# Shaping a nanobody against an NYN domain

The surface this nanobody covers is a group of β-strands and neighbouring loops, where aromatic side chains lie among polar and acidic ones. It belongs to an NYN domain-containing protein from the Telluria group, and the sequence may represent just one domain.

Target: MINAYAYVDGSNLDGVSSQIAEAFANFLPTWSISSARLVNEKLPRTADLRDDDLPDWNLGLNFEAERLSPTEFDQLVSFLSRTAAETQREFVIGGYGPTYQLAEDWGFIGTHVESPTLQFLRKLLVG

Starting nanobody: QVQLVESGGGSVQAGGSLRLSCAASGSTSNLLTYGWFRQAPGKEREGVAALLDEVDPTYYANSVKGRFTVSLDNAKNTVYLQMNSLKPEDTALYYCAATRAFSANTLRASRYAYWGQGTQVTVSA

Co-folded model of the target and the binder:
Amino acid sequence: MINAYAYVDGSNLDGVSSQIAEAFANFLPTWSISSARLVNEKLPRTADLRDDDLPDWNLGLNFEAERLSPTEFDQLVSFLSRTAAETQREFVIGGYGPTYQLAEDWGFIGTHVESPTLQFLRKLLVG
Amino acid sequence: QVQLVESGGGSVQAGGSLRLSCAASGSTSNLLTYGWFRQAPGKEREGVAALLDEVDPTYYANSVKGRFTVSLDNAKNTVYLQMNSLKPEDTALYYCAATRAFSANTLRASRYAYWGQGTQVTVSA
Repeated sequence: MINAYAYVDGSNLDGVSSQIAEAFANFLPTWSISSARLVNEKLPRTADLRDDDLPDWNLGLNFEAERLSPTEFDQLVSFLSRTAAETQREFVIGGYGPTYQLAEDWGFIGTHVESPTLQFLRKLLVG
Repeated sequence: QVQLVESGGGSVQAGGSLRLSCAASGSTSNLLTYGWFRQAPGKEREGVAALLDEVDPTYYANSVKGRFTVSLDNAKNTVYLQMNSLKPEDTALYYCAATRAFSANTLRASRYAYWGQGTQVTVSA
């Protein structure tokens, strides 16, 4: 069982958070992974949340699957890449394995996704 | 839209035990990660224990491993922290926190969206 997420990366999300949330809300009903759920949480402002490296929102989706089909994977990546182009933001895909103790960021999806990143993510999520 | 209310704090002698409770109310569906944090006077808030799901995995700060146990009662939307073999160094204001997000480090406060007001634990020598 894979426990995974896809979230927008980076800080200063207040200006685009509604656009991103709407994009995910429109995507979820079209995706066959029924466990997929919207995550839309504004984080409390603190001194450590002013760091450009830390997001000010948890925004995207969570999902669980034994594995994705090739079509389900391609749909997710295409959606994230299109949303990246529309919003000028990158998205991170990551998750927990069955034996891991901490979540890991596995790869980043922007308007253009590098072939090694796609190969790695496909091996993790499709098999 | 999520409210967290801690209870169970109090004063106890070193070597004693306390059980903290954190009741979640409001829009609690799909809450994923729960954490306990503590802050002593003049110190920074630190992660104590966290739970991703009601079963596994759980996470503990090294200073509390073997003494503290975090658990979740999904029927009551209540997270517990059982604290045994308490030491004066455990004296702090204890906070419950929650989020729907996965976190690369469940003991880091920066990823938690919802926070309680805290409950005081005082351990006398």

Every structure and binding effect here is computed, not measured. Residues are numbered sequentially along each chain, without an antibody numbering scheme.

At the start, the binder's CDR3 loop lies across the strands, with its Phe102 against target residues including Tyr5 and Tyr96. CDR2 meets target Tyr96, Gln101 and Leu102. Each round alters the working design, meaning the best so far.

## 1. What happens with L52R and S110R?

The variant is a poorer predicted binder and is dropped. In CDR2, Arg52 rests against target Tyr96 as leucine does. In CDR3, Arg110 turns serine's glancing contact with target Leu54 into packing. These contacts do not explain the decline.

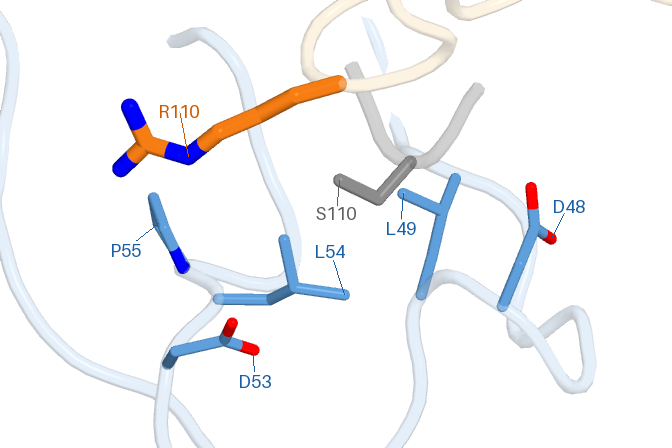
S110R near target Leu49 and Leu54, with the old side chain gray, the new one orange and target residues blue. These views use one predicted model apiece and draw its polar contacts as dashes; the text goes by what most predictions agree on, which may be fewer bonds.

## 2. How do A101G and A104D fare?

The predicted effect is strongly negative, so the starting design stays. No reliable bound structure emerges. Glycine removes the methyl group that meets target Tyr7 and Asn58, while aspartate brings charge near target Leu102 and Ala103. Either could unsettle CDR3.

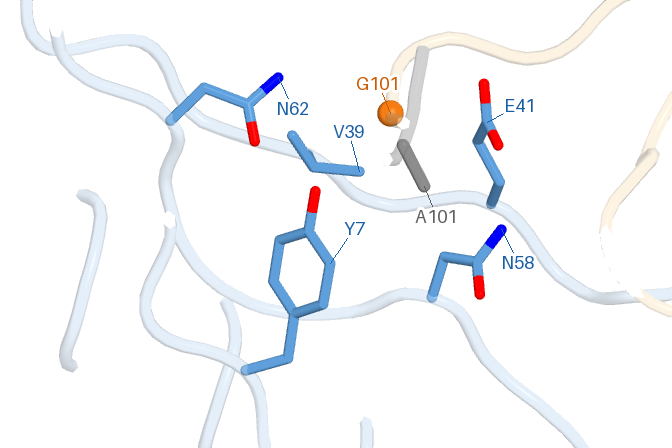
A101G laid onto the earlier design's pose, near target Tyr7 and Asn58.

## 3. What do V55I and R100S do?

They give a better predicted binder, and both are kept. In CDR2, Ile55 reaches target Asn3 and Tyr100, where valine has no steady contact. In CDR3, Ser100 trades arginine's salt bridge with target Glu41 for a hydrogen bond, touches target Val39 and preserves the backbone bonds to Glu41 and Asn62. A small polar residue seems sufficient here, though either substitution could supply the gain.

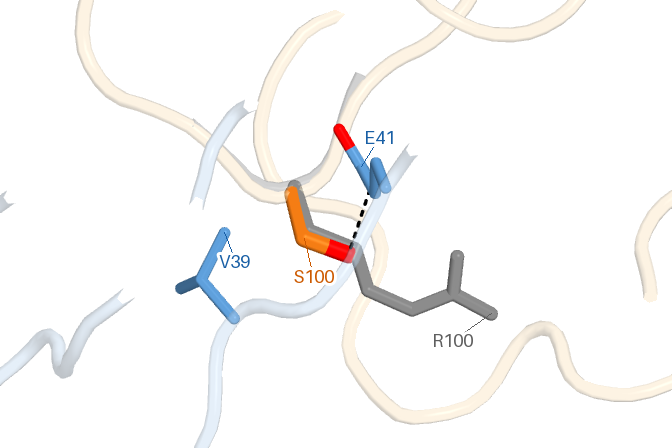
R100S beside target Val39 and Glu41.

## 4. What follows from T99N and A104P?

This variant is expected to be a weaker binder and is set aside. Binder Thr99 hydrogen-bonds to target Glu41 and Asn58, but asparagine only brushes them, perhaps because its longer amide fits poorly. Pro104 makes only light contact, like alanine, and binder Phe102 loses its packing against target Asn3.

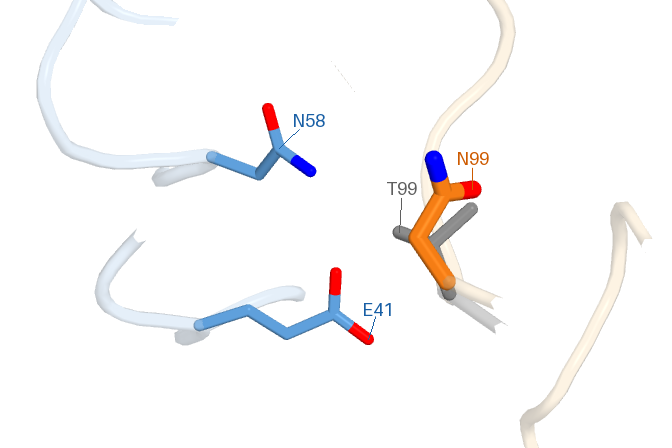
T99N beside target Glu41 and Asn58.

## 5. What about Y59S and A113N?

The result is a much poorer predicted binder, and neither is kept. In the working design, Tyr59 of CDR2 lies against target Gln101, and Ala113 of CDR3 against target Glu41. Losing the ring or enlarging the alanine might disrupt that fit, but the variant cannot be placed with confidence.

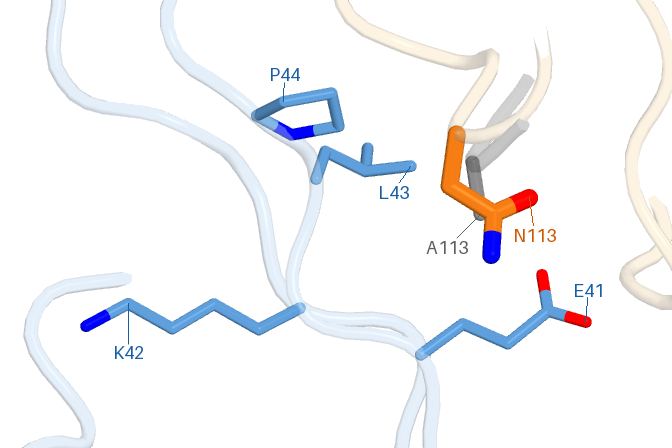
A113N near target Glu41, Lys42, Leu43 and Pro44.

## 6. How does A104P behave alongside R111L?

The predicted effect is positive, and both join the working design. Where alanine makes little contact, Pro104 now lies against target Ala103, Glu104 and Asp105, and its ring may also stiffen CDR3. Leu111 keeps the backbone bond to target Asn58 but gives up arginine's additional bond there and its packing against target Pro55. Binder Ile55 and Tyr114 lose contact with target Asn3 and Glu41, respectively. Compared with round 4, proline's fit appears to depend on its company.

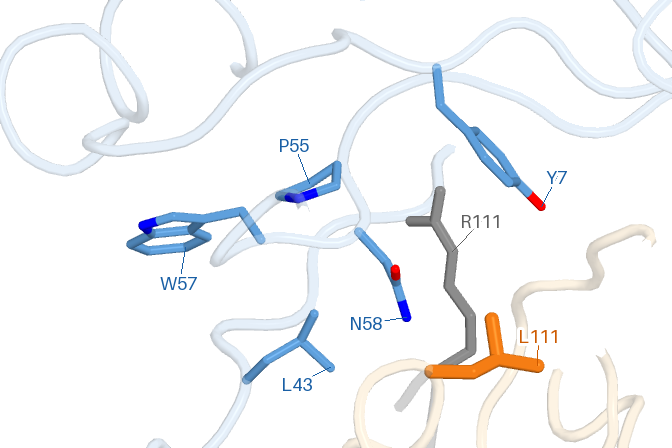
R111L near target Pro55, Trp57 and Asn58.

## 7. What comes of F102L and R108K?

A weaker binder is expected, so both are discarded. Leu102 retains target Ala4, Tyr5 and the backbone bond to Tyr7, but loses Asn3, Asn62, Gly95, Tyr96 and Ala103. Binder Pro104 also loses packing. Lys108 still touches target Leu54 and adds a salt bridge to Asp51, which may be too little to replace the broad aromatic ring.

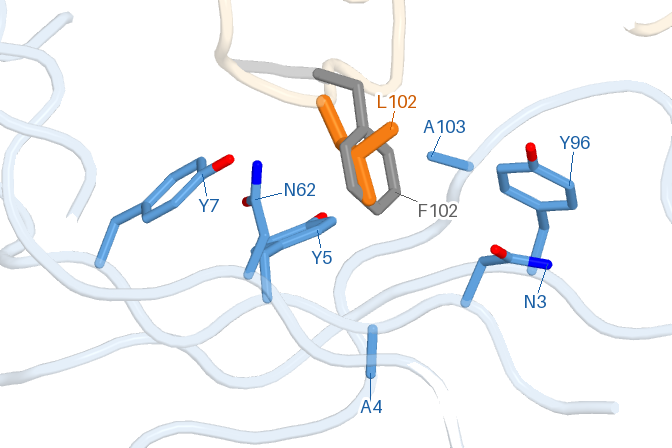
F102L among target Ala4, Tyr5, Asn62 and Tyr96.

## 8. What if F102Y comes with L111E?

The predicted effect is strongly negative, and the working design stands. Tyr102 gains a hydrogen bond to target Glu64 but leaves Gly95, Tyr96 and Ala103. Glu111 loses the backbone bond to target Asn58, binder Thr99 loses its own bond there, and Pro104 packs less. The added hydroxyl or negative charge may shift the loop.

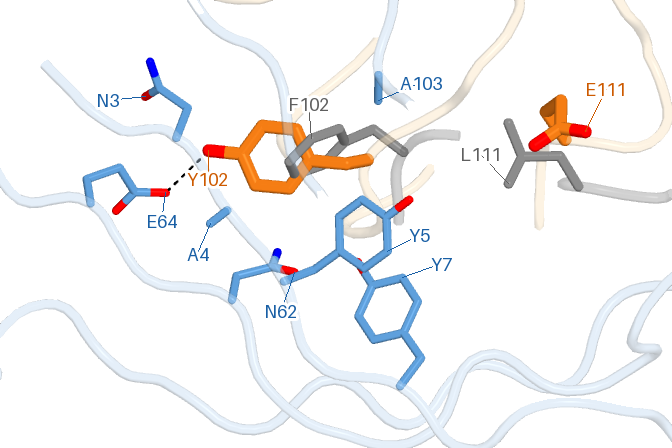
F102Y and L111E, with target residues including Tyr5, Asn62 and Glu64.

## 9. And F102L with S110G?

Predicted binding is about unchanged, and the pair is not adopted. Leu102 keeps only target Tyr5 and the backbone bond to Tyr7, while Gly110, like serine, hardly meets the target. Elsewhere, binder Ile55 regains target Asn3, and Tyr59 bonds to the backbone of target Gln101. These CDR2 gains may offset the missing ring.

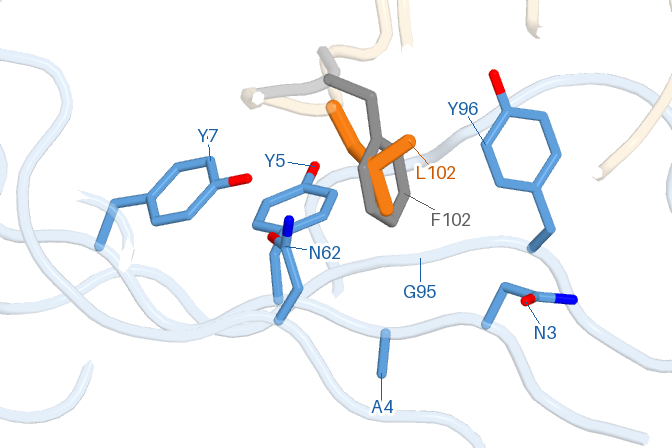
F102L near target Tyr5, Tyr7, Gly95 and Tyr96.

## 10. Where do L52V and S110G lead?

This pair yields a better predicted binder and is carried forward. The shorter Val52 largely withdraws from target Tyr96, and position 110 still only grazes target Leu43 and Leu49. The new contacts lie elsewhere: binder Tyr59 hydrogen-bonds to target Tyr96, and Ile55 meets target Asn3. Smaller side chains may let the loops settle differently.

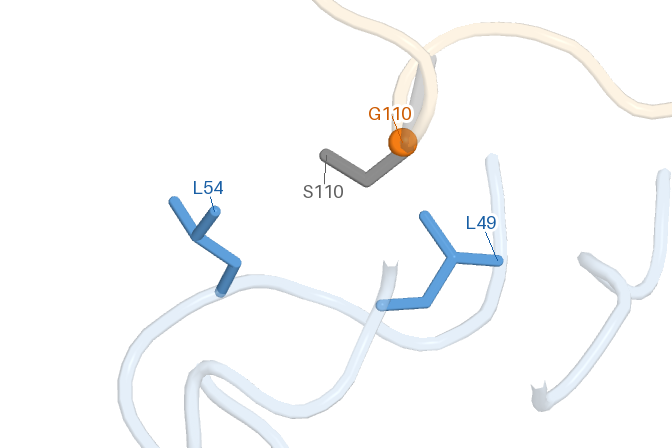
S110G near target Leu49 and Leu54.

## 11. What is the effect of G110L and L111N?

It is predicted to be negative, so neither stays. Leu110 packs against target Leu49, which glycine only skims, and Asn111 preserves the backbone bond to target Asn58. However, binder Pro104 loses target Glu104 and Asp105. A local gain may come at a cost elsewhere in the loop.

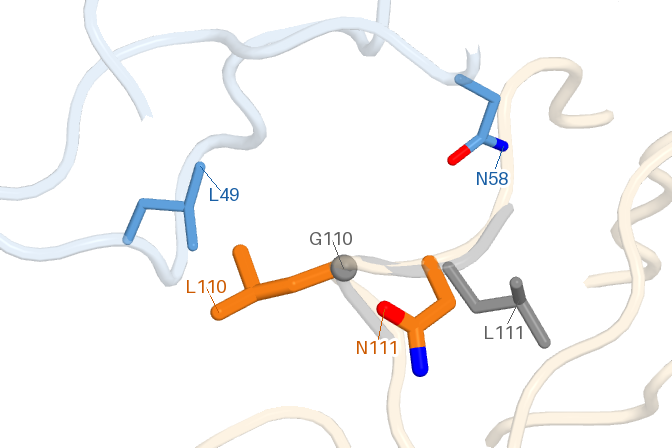
G110L and L111N with target Leu49 and Asn58.

## 12. How do P104A and A113G turn out?

The variant is expected to be a much weaker binder and is rejected. Ala104 merely brushes target Ala103, losing proline's packing, and Gly113 no longer sits firmly against target Glu41. Binder Tyr59 also loses its bond to target Tyr96. Both substitutions remove carbon and free the backbone, which plausibly loosens CDR3.

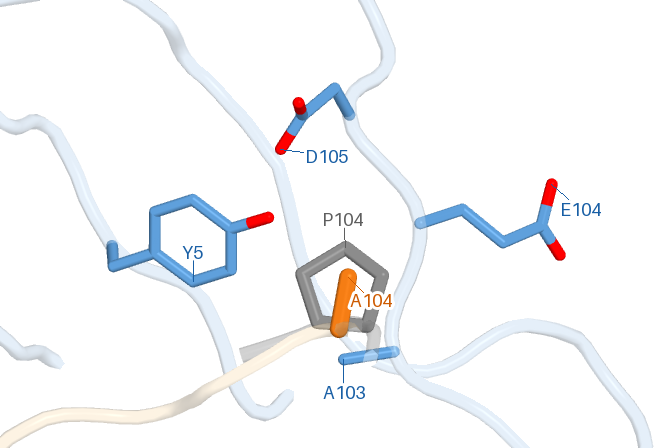
P104A near target Ala103, Glu104 and Asp105.

## 13. What do A109V and A113I bring?

They make a poorer predicted binder, leaving the working design unchanged. Val109 loses alanine's faint contact with target Leu49, while Ile113 meets target Glu41 as alanine does. Binder Asn30 even gains a hydrogen bond to target Arg37. The contacts offer no clear cause.

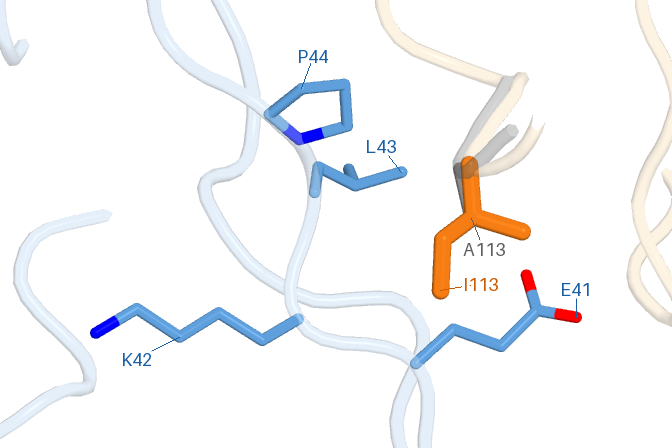
A113I beside target Glu41, Lys42, Leu43 and Pro44.

## 14. How does the design respond to Y59R and L111N?

The predicted effect is strongly negative, and both are dropped. Arg59 still touches target Leu102 but lacks tyrosine's hydrogen bonds to Tyr96 and the Gln101 backbone. Asn111 retains the backbone bond to target Asn58, although binder Pro104 loses packing, as in round 11. Both loops may contribute to the decline.

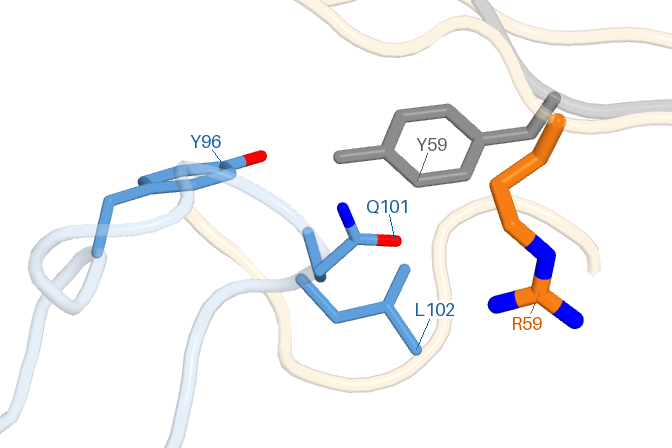
Y59R with target Tyr96, Gln101 and Leu102.

## 15. What happens with Y59K and A113L?

A much weaker binder is expected, and neither is retained. Lys59 makes no stable contact, forfeiting target Tyr96, Gln101 and Leu102. Leu113 keeps target Glu41 and adds Leu43. A flexible, charged chain seems a poor substitute for tyrosine's ring and hydroxyl, though the larger residue at 113 may share the blame.

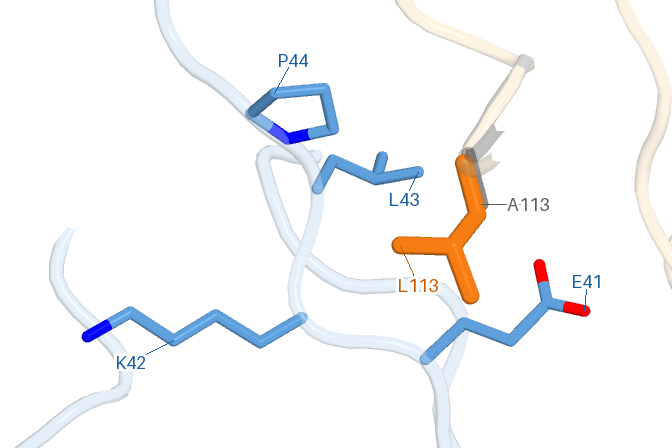
A113L near target Glu41, Lys42, Leu43 and Pro44.

## What this target wants

The best design comes from round 10 and is a far better predicted binder than the start, with a confidently modelled interface. It carries L52V, V55I, R100S, A104P, S110G and R111L.

Final nanobody: QVQLVESGGGSVQAGGSLRLSCAASGSTSNLLTYGWFRQAPGKEREGVAALVDEIDPTYYANSVKGRFTVSLDNAKNTVYLQMNSLKPEDTALYYCAATSAFSPNTLRAGLYAYWGQGTQVTVSA

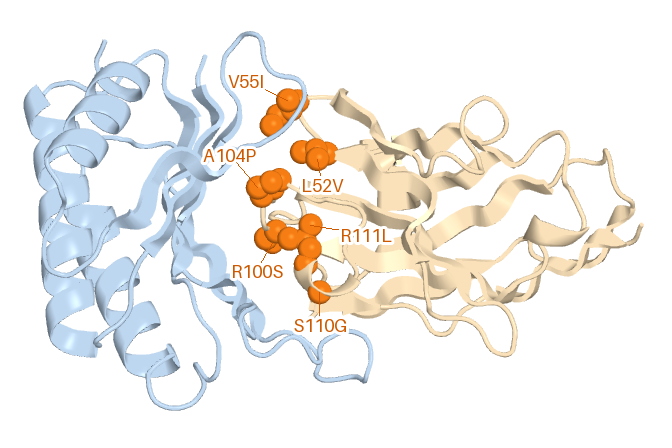
The final complex, with the target pale blue, the binder pale orange and side chains that differ from the start as orange spheres.

Because substitutions come in pairs, preferences at single positions remain inferences. The predictions favor a CDR3 held to the target's strands by hydrogen bonds: Thr99 to target Glu41 and Asn58, Ser100 to target Glu41 and Asn62, and the backbones of Phe102 and Leu111 to target Tyr7 and Asn58, respectively.

For packing, they favor phenylalanine at binder position 102, proline at 104, and compact alanines at 101 and 113. In CDR2, they favor Ile55 for its reach and Tyr59 for combining packing with hydrogen bonds. Small residues suit positions 52 and 110.

The predictions argue against replacing Tyr59 with serine or a positive charge, adding a hydroxyl to Phe102, enlarging position 110, shrinking Ala101, resizing Ala113, or placing acids at 104 or 111. On this surface, an extra contact is not expected to help much if it disturbs the fit of the rest of the loop.